# Reading an Antibody Interface on a Staphylococcal N-Acetyltransferase

## The target and its site

The target was an N-acetyltransferase from Staphylococcus, an enzyme of a family that transfers acetyl groups from acetyl-CoA; the sequence shown may be a single domain of it.

Target sequence: MAEIKHGHNKFYVGDSEENPDAEMTYVPTGKDKIIIDHTGVDESLRGQGIAKQLVEAGVNYARENDIKILATCPFAKQVLEETPEYHDVLLKG

The site combined several surfaces. Strand residues V27, P28 and I35 offered hydrophobic ground, with D37 adding a negative charge nearby. The loop from T29 to D32 brought an exposed glycine, G30, and a positive charge, K31, with K33 just beyond. H8 and N9 lay in another loop, while Y61, E64 and N65 came from a helix, followed by I67.

The binder was an antibody Fv, a heavy-chain variable domain paired with a light-chain one. Residues are numbered sequentially along each chain.

Starting design: VH: QVQLQQSGAELVRPGTSVKVSCKASGYTFTSHLMQWIKQRPGQGLEWIGVIVPKYDVMDYNANFKGKATLTADKSSSIVYMQLSSLTSDDSAVYFCARNANYKDPYLDYWGQGTTLTVSS VL: DVVMTQTPLSLPVSLGDQASISCSSSQSLLKNNIHLSHHWYLQKPGQSPKLLIYKESNRFSGVPDRFSGSGSGTYFTLKISRVEAEDLGVYFCSQTLMTVTTFGGGTKLEIK

At the start, heavy-chain V52, Y55 and V57 covered I35, and heavy-chain D59 paired with K33. Heavy-chain Y102 and K103 reached V27, H8 and N9. Light-chain M98, T99 and V100 lined the P28 to K31 stretch, and light-chain D1 formed a salt bridge with K31.

Every structure and every binding outcome described here was computed, not measured. Each variant was compared with the incumbent, the best design so far, and replaced it only if predicted to bind better.

## The heavy-chain second and third loops

The first variant joined two heavy-chain mutations, Y55F + Y102V. Its predicted engagement of the target waned, and the incumbent stayed. F55 still touched I35 and T72, as Y55 had. V102 kept its contact with V27 but lost the hydrogen bond from the residue 102 backbone to N9. Away from both positions, the salt bridge between light-chain D1 and K31 disappeared. One inference is that position 55 needed the tyrosine hydroxyl, which phenylalanine lacks, but the pair was tested together and neither mutation can be blamed alone.

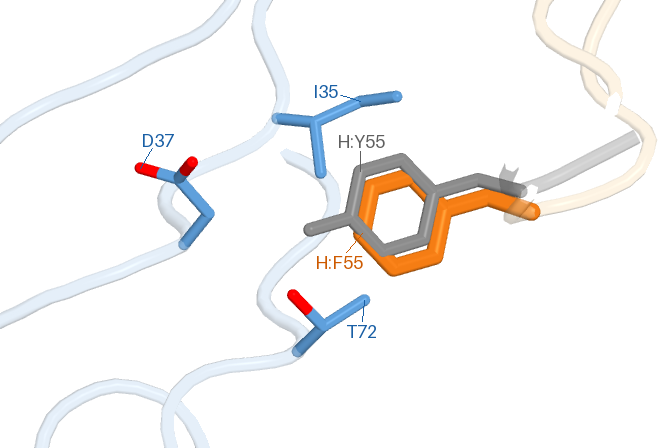
Heavy-chain Y55F near target residues I35, D37 and T72, with the old side chain in gray, the new one in orange and the target's residues in blue. Throughout, dashed lines are the polar contacts of just the one model drawn; some don't hold up in repeat predictions, and the text doesn't count them.

Next came heavy-chain K103R + light-chain T99S. In the computed model, the pair rendered the binder no more or less sticky toward the target, so the incumbent was kept. K103 had rested on H8, with a backbone hydrogen bond to it and the like charge of K10 close by. R103 touched T25 instead, and its backbone bonded to N9. S99 kept the contact with P28 but gave up the side-chain hydrogen bond to the backbone of G30. Both swaps were chemically conservative, one preserving a positive charge and the other a hydroxyl, which may be why little changed.

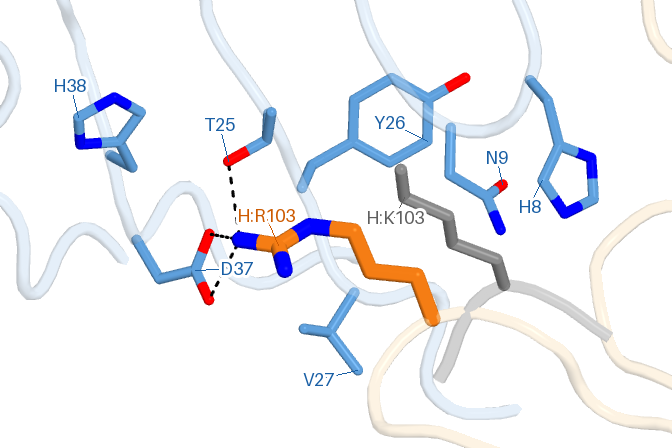
Heavy-chain K103R beside target residues H8, N9, T25 and D37.

## The light chain at K31, and heavy-chain position 102

The following variant carried one light-chain mutation, V100Y. Carrying it, the binder was predicted to be improved in binding relative to the incumbent, and it became the new one. V100 had sat against G30 and K31; Y100 contacted K31 alone. Elsewhere, heavy-chain W47 gained contact with G30, and heavy-chain Y55 now touched D37 and hydrogen-bonded to it. The likely reason is that a broad aromatic ring covers the long side chain of K31 better than a small valine can.

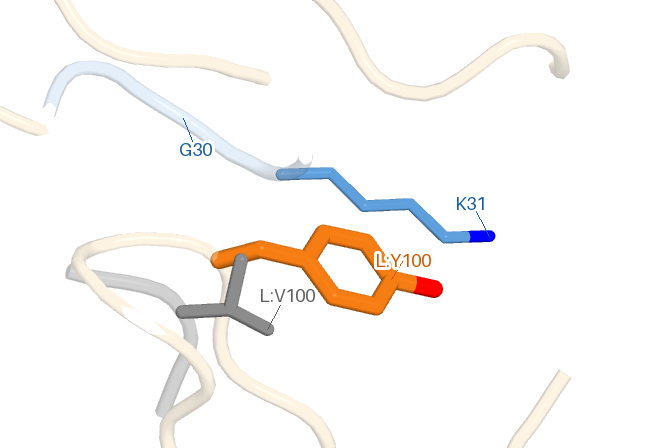
Light-chain V100Y at target residues G30 and K31.

Heavy-chain Y102I was then tried on this updated design. The predicted outcome was no real change in binding to the target, and the incumbent remained. I102 still lay against V27, although the backbone hydrogen bond to N9 was gone. Light-chain N33 picked up H6, while heavy-chain W47 let go of G30. Isoleucine probably served because it, too, offers V27 a hydrophobic surface.

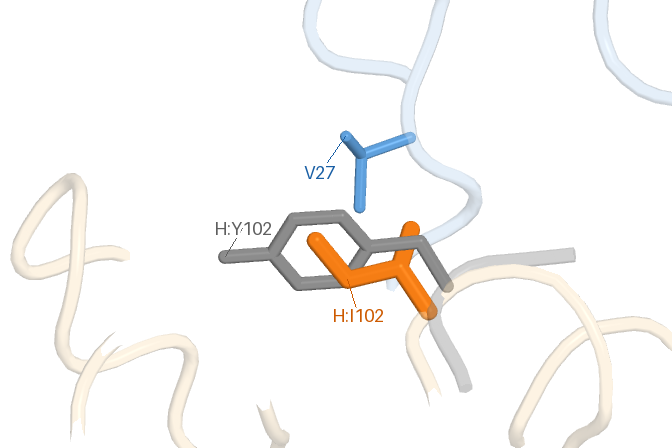
Heavy-chain Y102I facing target residue V27.

## The hydrophobic middle and its polar edge

Another pair followed, heavy-chain L33F + light-chain M98L. The thing to know about it is that it was predicted to weaken the interaction with the target greatly, so it was set aside. In the incumbent, L33 made only marginal contact with V27 and P28, while M98 was seated on P28 and I67. In the variant, neither new residue could be placed reliably against the target, so the contacts cannot say what failed. The bulkier phenylalanine may have fitted poorly, but this variant could not separate the two mutations.

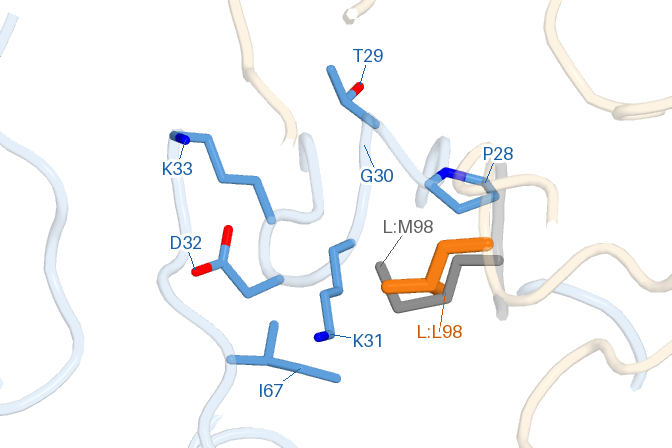
Light-chain M98L, from the variant that also carried heavy-chain L33F, near target residues P28 and I67.

Heavy-chain Y55L returned to the position beside D37. Predicted engagement of the target waned sharply, and the incumbent held its place. L55 still reached I35 and D37, but the contact with T72 and the hydrogen bond to D37 were lost. Neighboring V50 and V52 also lost contact with T29, and V52 with I35. Small gains, heavy-chain L33 on V27 and light-chain L97 on K31, did not compensate. The simplest inference is that leucine, with no hydroxyl, could not replace tyrosine's polar bond to D37.

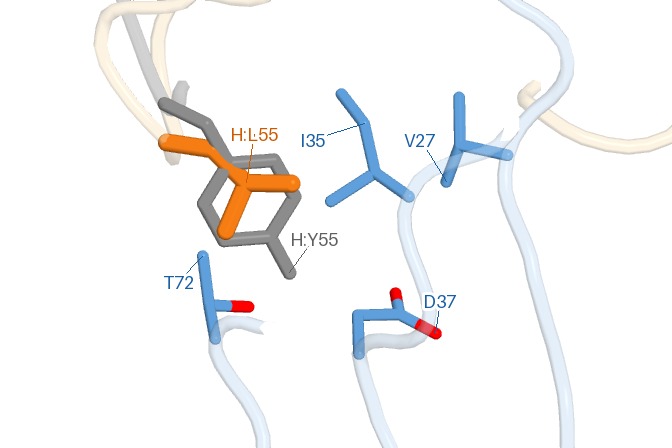
Heavy-chain Y55L among target residues V27, I35, D37 and T72.

Light-chain M98L was next tested by itself. In the computed model, it rendered the binder stickier toward the target, and this variant became the incumbent. L98 kept M98's contacts with P28 and I67 and added the target's own I34. Around it, heavy-chain L33 met V27, light-chain I34 met G7, and light-chain H35 met Y61, while heavy-chain K103 released H8. Leucine is fully hydrophobic, which plausibly suited these nonpolar neighbors. Because the background matched that of the earlier pair, the result also pointed to L33F, or its combination with M98L, as the source of that pair's predicted loss.

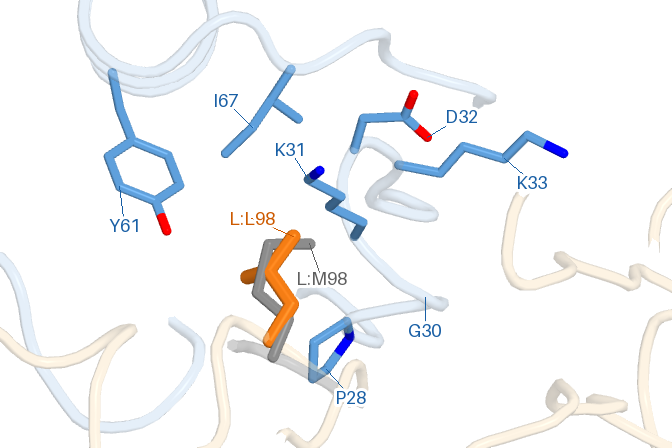
Light-chain M98L, tested alone, near target residues P28, Y61 and I67.

Two mutations came together again in heavy-chain Y55E + light-chain I34Y. Carrying them, the binder was predicted to be impaired in binding relative to the incumbent, which was retained. E55 kept I35 and T72 and hydrogen-bonded to T72, but it set a negative charge near D37, where Y55 had made a hydrogen bond. Y34 exchanged light-chain I34's contact with H6 for one with H8, keeping G7. Elsewhere, light-chain H35 lost a hydrogen bond to N65. Repulsion between E55 and D37 is a reasonable suspect, though I34Y could have contributed.

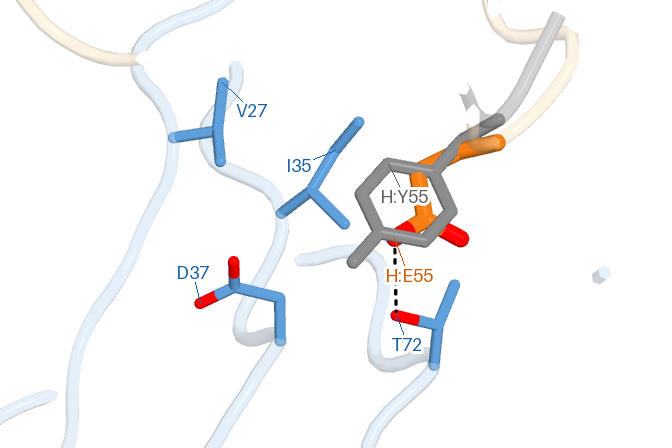
Heavy-chain Y55E, from the variant that also carried light-chain I34Y, near target residues I35, D37 and T72.

## The heavy-chain flank

Heavy-chain D59I changed a charged residue at the edge of the second loop. The predicted outcome was a large loss of binding to the target, so the mutation was not carried forward. D59 had formed a salt bridge with K33, a side-chain hydrogen bond to the backbone of K31, and contacts with T29 and G30, all despite the like charge of nearby D32. I59 had no dependable position in the model. Isoleucine carries no charge, so it could not have replaced the salt bridge with K33.

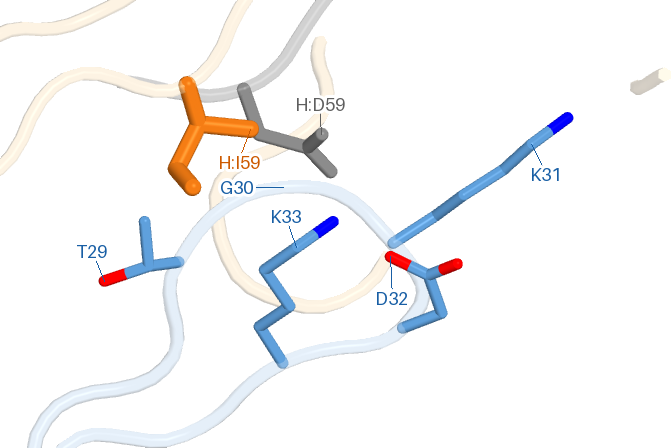
Heavy-chain D59I near target residues T29, G30, K31 and K33.

Heavy-chain Y102I was then repeated, now on the design carrying light-chain L98. The thing to know about it is that it was again predicted to leave the interaction with the target alone, and the incumbent stood. Both Y102 and I102 touched V27. This time isoleucine gained the backbone hydrogen bond to N9 that it had lost in the earlier test, yet the outcome was the same. That bond therefore seemed to matter little, while the hydrophobic contact was preserved both times.

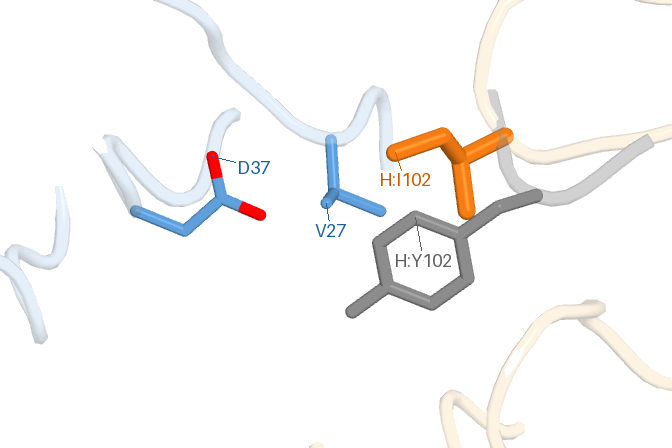
Heavy-chain Y102I, on the later background, near target residues V27 and D37.

The next variant combined heavy-chain K103G + light-chain K55L. Predicted engagement of the target intensified, and the pair entered the incumbent. On its face this was surprising: K103 had made a salt bridge with D37, a hydrogen bond to T25, and contacts with N9, Y26 and V27, whereas G103 only grazed N9 and P28. Light-chain K55 had brushed H8, and L55 made no lasting contact. The direct contacts do not explain the gain. Light-chain I34, however, moved from H6 and G7 to Y61, N65 and I67, and that rearrangement may have helped. The two mutations were not separated.

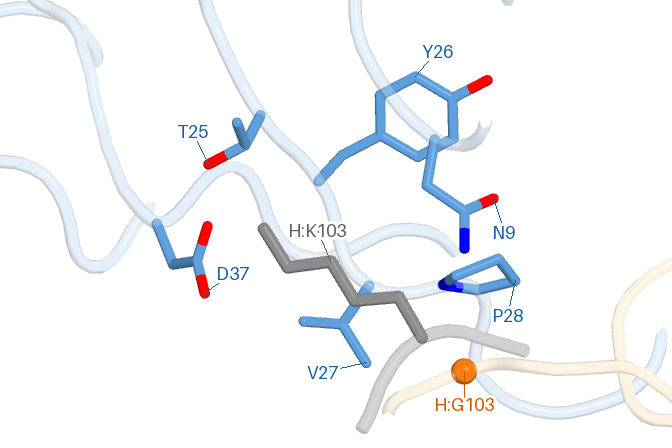
Heavy-chain K103G, from the variant that also carried light-chain K55L, near target residues N9, T25, V27 and D37.

## The third loops of both chains

Light-chain L98T put a polar residue at position 98. In the computed model, it rendered the binder far less sticky toward the target, and L98 was kept. T98 still met P28 and gained a side-chain hydrogen bond to the backbone of G30, but it lost I67. Light-chain I34 lost I67 as well. Threonine is smaller and more polar than leucine, a probable poor match for this hydrophobic patch.

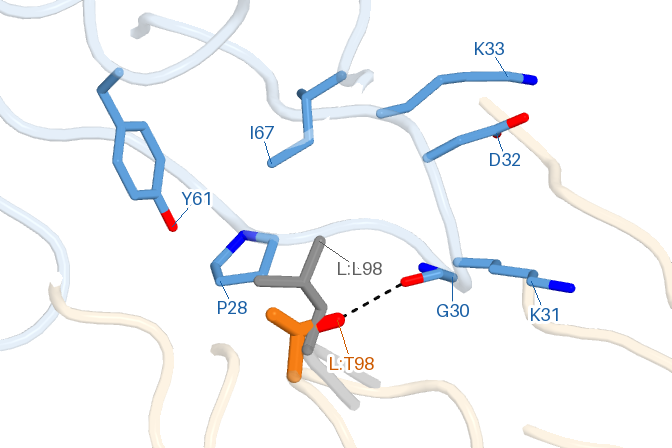
Light-chain L98T near target residues P28, G30 and I67.

Light-chain Y100R tested a positive charge beside K31. Carrying it, the binder was predicted to be severely impaired in binding relative to the incumbent, which did not change. Y100 had touched G30 and K31 and shared a backbone-to-backbone hydrogen bond with G30. R100 kept only K31, and light-chain D1 lost its salt bridge with that same lysine. Like charges repel, so arginine was probably a poor neighbor for K31.

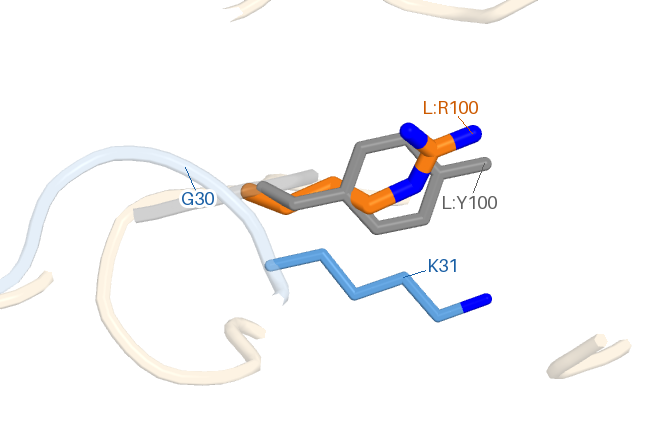
Light-chain Y100R at target residues G30 and K31.

Light-chain Y100V restored the starting residue at that position. The predicted outcome was a large loss of binding to the target, and Y100 stayed. V100 still reached G30 and K31, but its backbone hydrogen bond to G30 was gone. So were heavy-chain W47's contact with G30, light-chain D1's salt bridge with K31, and light-chain I34's contact with I67. Valine's smaller, nonaromatic side chain probably covered K31 less well.

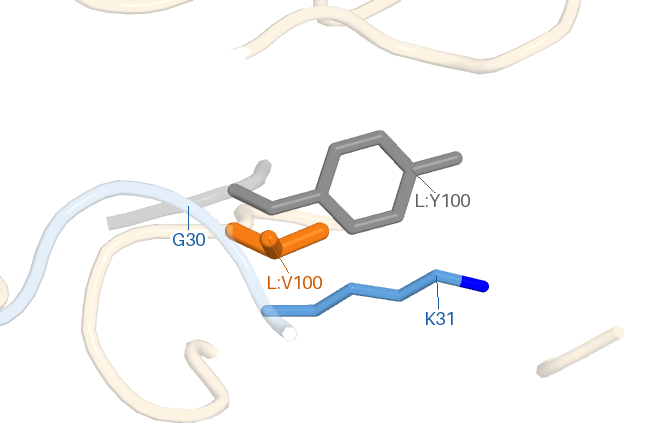
Light-chain Y100V at target residues G30 and K31.

Heavy-chain Y102P came next. The thing to know about it is that it was predicted to leave the interaction with the target alone, so the incumbent was unchanged. P102 lost the contact with V27 and found no stable replacement. Light-chain I34 also lost I67, and light-chain T99 lost a side-chain hydrogen bond to the backbone of P28. The contacts alone would have suggested some harm; perhaps the side chain at 102 simply contributed little.

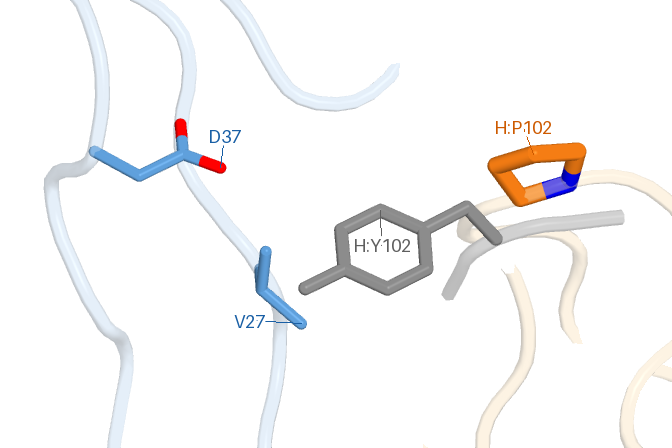
Heavy-chain Y102P near target residues V27 and D37.

## The finished design

The overall best was the variant that brought in heavy-chain K103G + light-chain K55L, on top of light-chain V100Y and M98L. It was predicted to bind far better than the starting design.

Final design: VH: QVQLQQSGAELVRPGTSVKVSCKASGYTFTSHLMQWIKQRPGQGLEWIGVIVPKYDVMDYNANFKGKATLTADKSSSIVYMQLSSLTSDDSAVYFCARNANYGDPYLDYWGQGTTLTVSS VL: DVVMTQTPLSLPVSLGDQASISCSSSQSLLKNNIHLSHHWYLQKPGQSPKLLIYLESNRFSGVPDRFSGSGSGTYFTLKISRVEAEDLGVYFCSQTLLTYTTFGGGTKLEIK

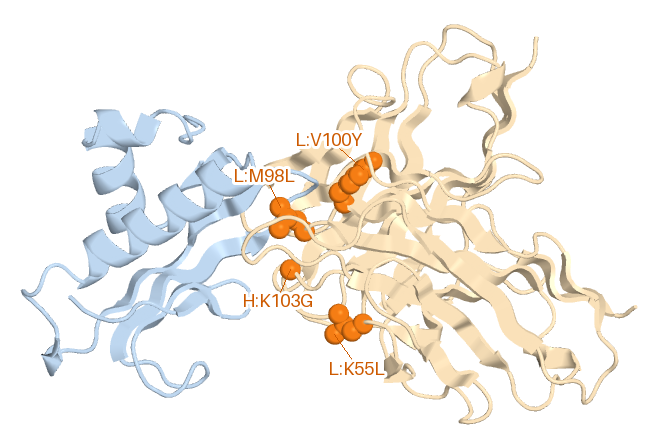
The whole final complex, with the target in pale blue, the binder in pale orange, and the side chains that differ from the start as orange spheres.

## What this target wants from a binder

The predictions favored an aromatic tyrosine at light-chain 100, beside G30 and K31; valine was worse there, and arginine brought an unwelcome positive charge. At light-chain 98, they favored a hydrophobic leucine over P28 and I67, ahead of methionine and far ahead of polar threonine.

On the heavy chain, they favored tyrosine at 55, where it met I35 and T72 and hydrogen-bonded to D37. Leucine alone was much worse. Phenylalanine and glutamate also fared worse, though each was tested with a partner. An acidic residue at 59 suited the lysine-rich loop, and isoleucine did not.

Heavy-chain 102 looked permissive: isoleucine and proline changed little, and valine was tried only alongside Y55F. Glycine at heavy-chain 103 and leucine at light-chain 55 were favored only as a pair, so their separate value is unknown. Phenylalanine at heavy-chain 33 calls for caution, since the pair containing it did badly while M98L alone did well.

The predictions therefore favor keeping aromatic and hydrophobic cover over K31, P28 and I67, placing acids near the lysines but away from D37, and keeping positive charge away from K31.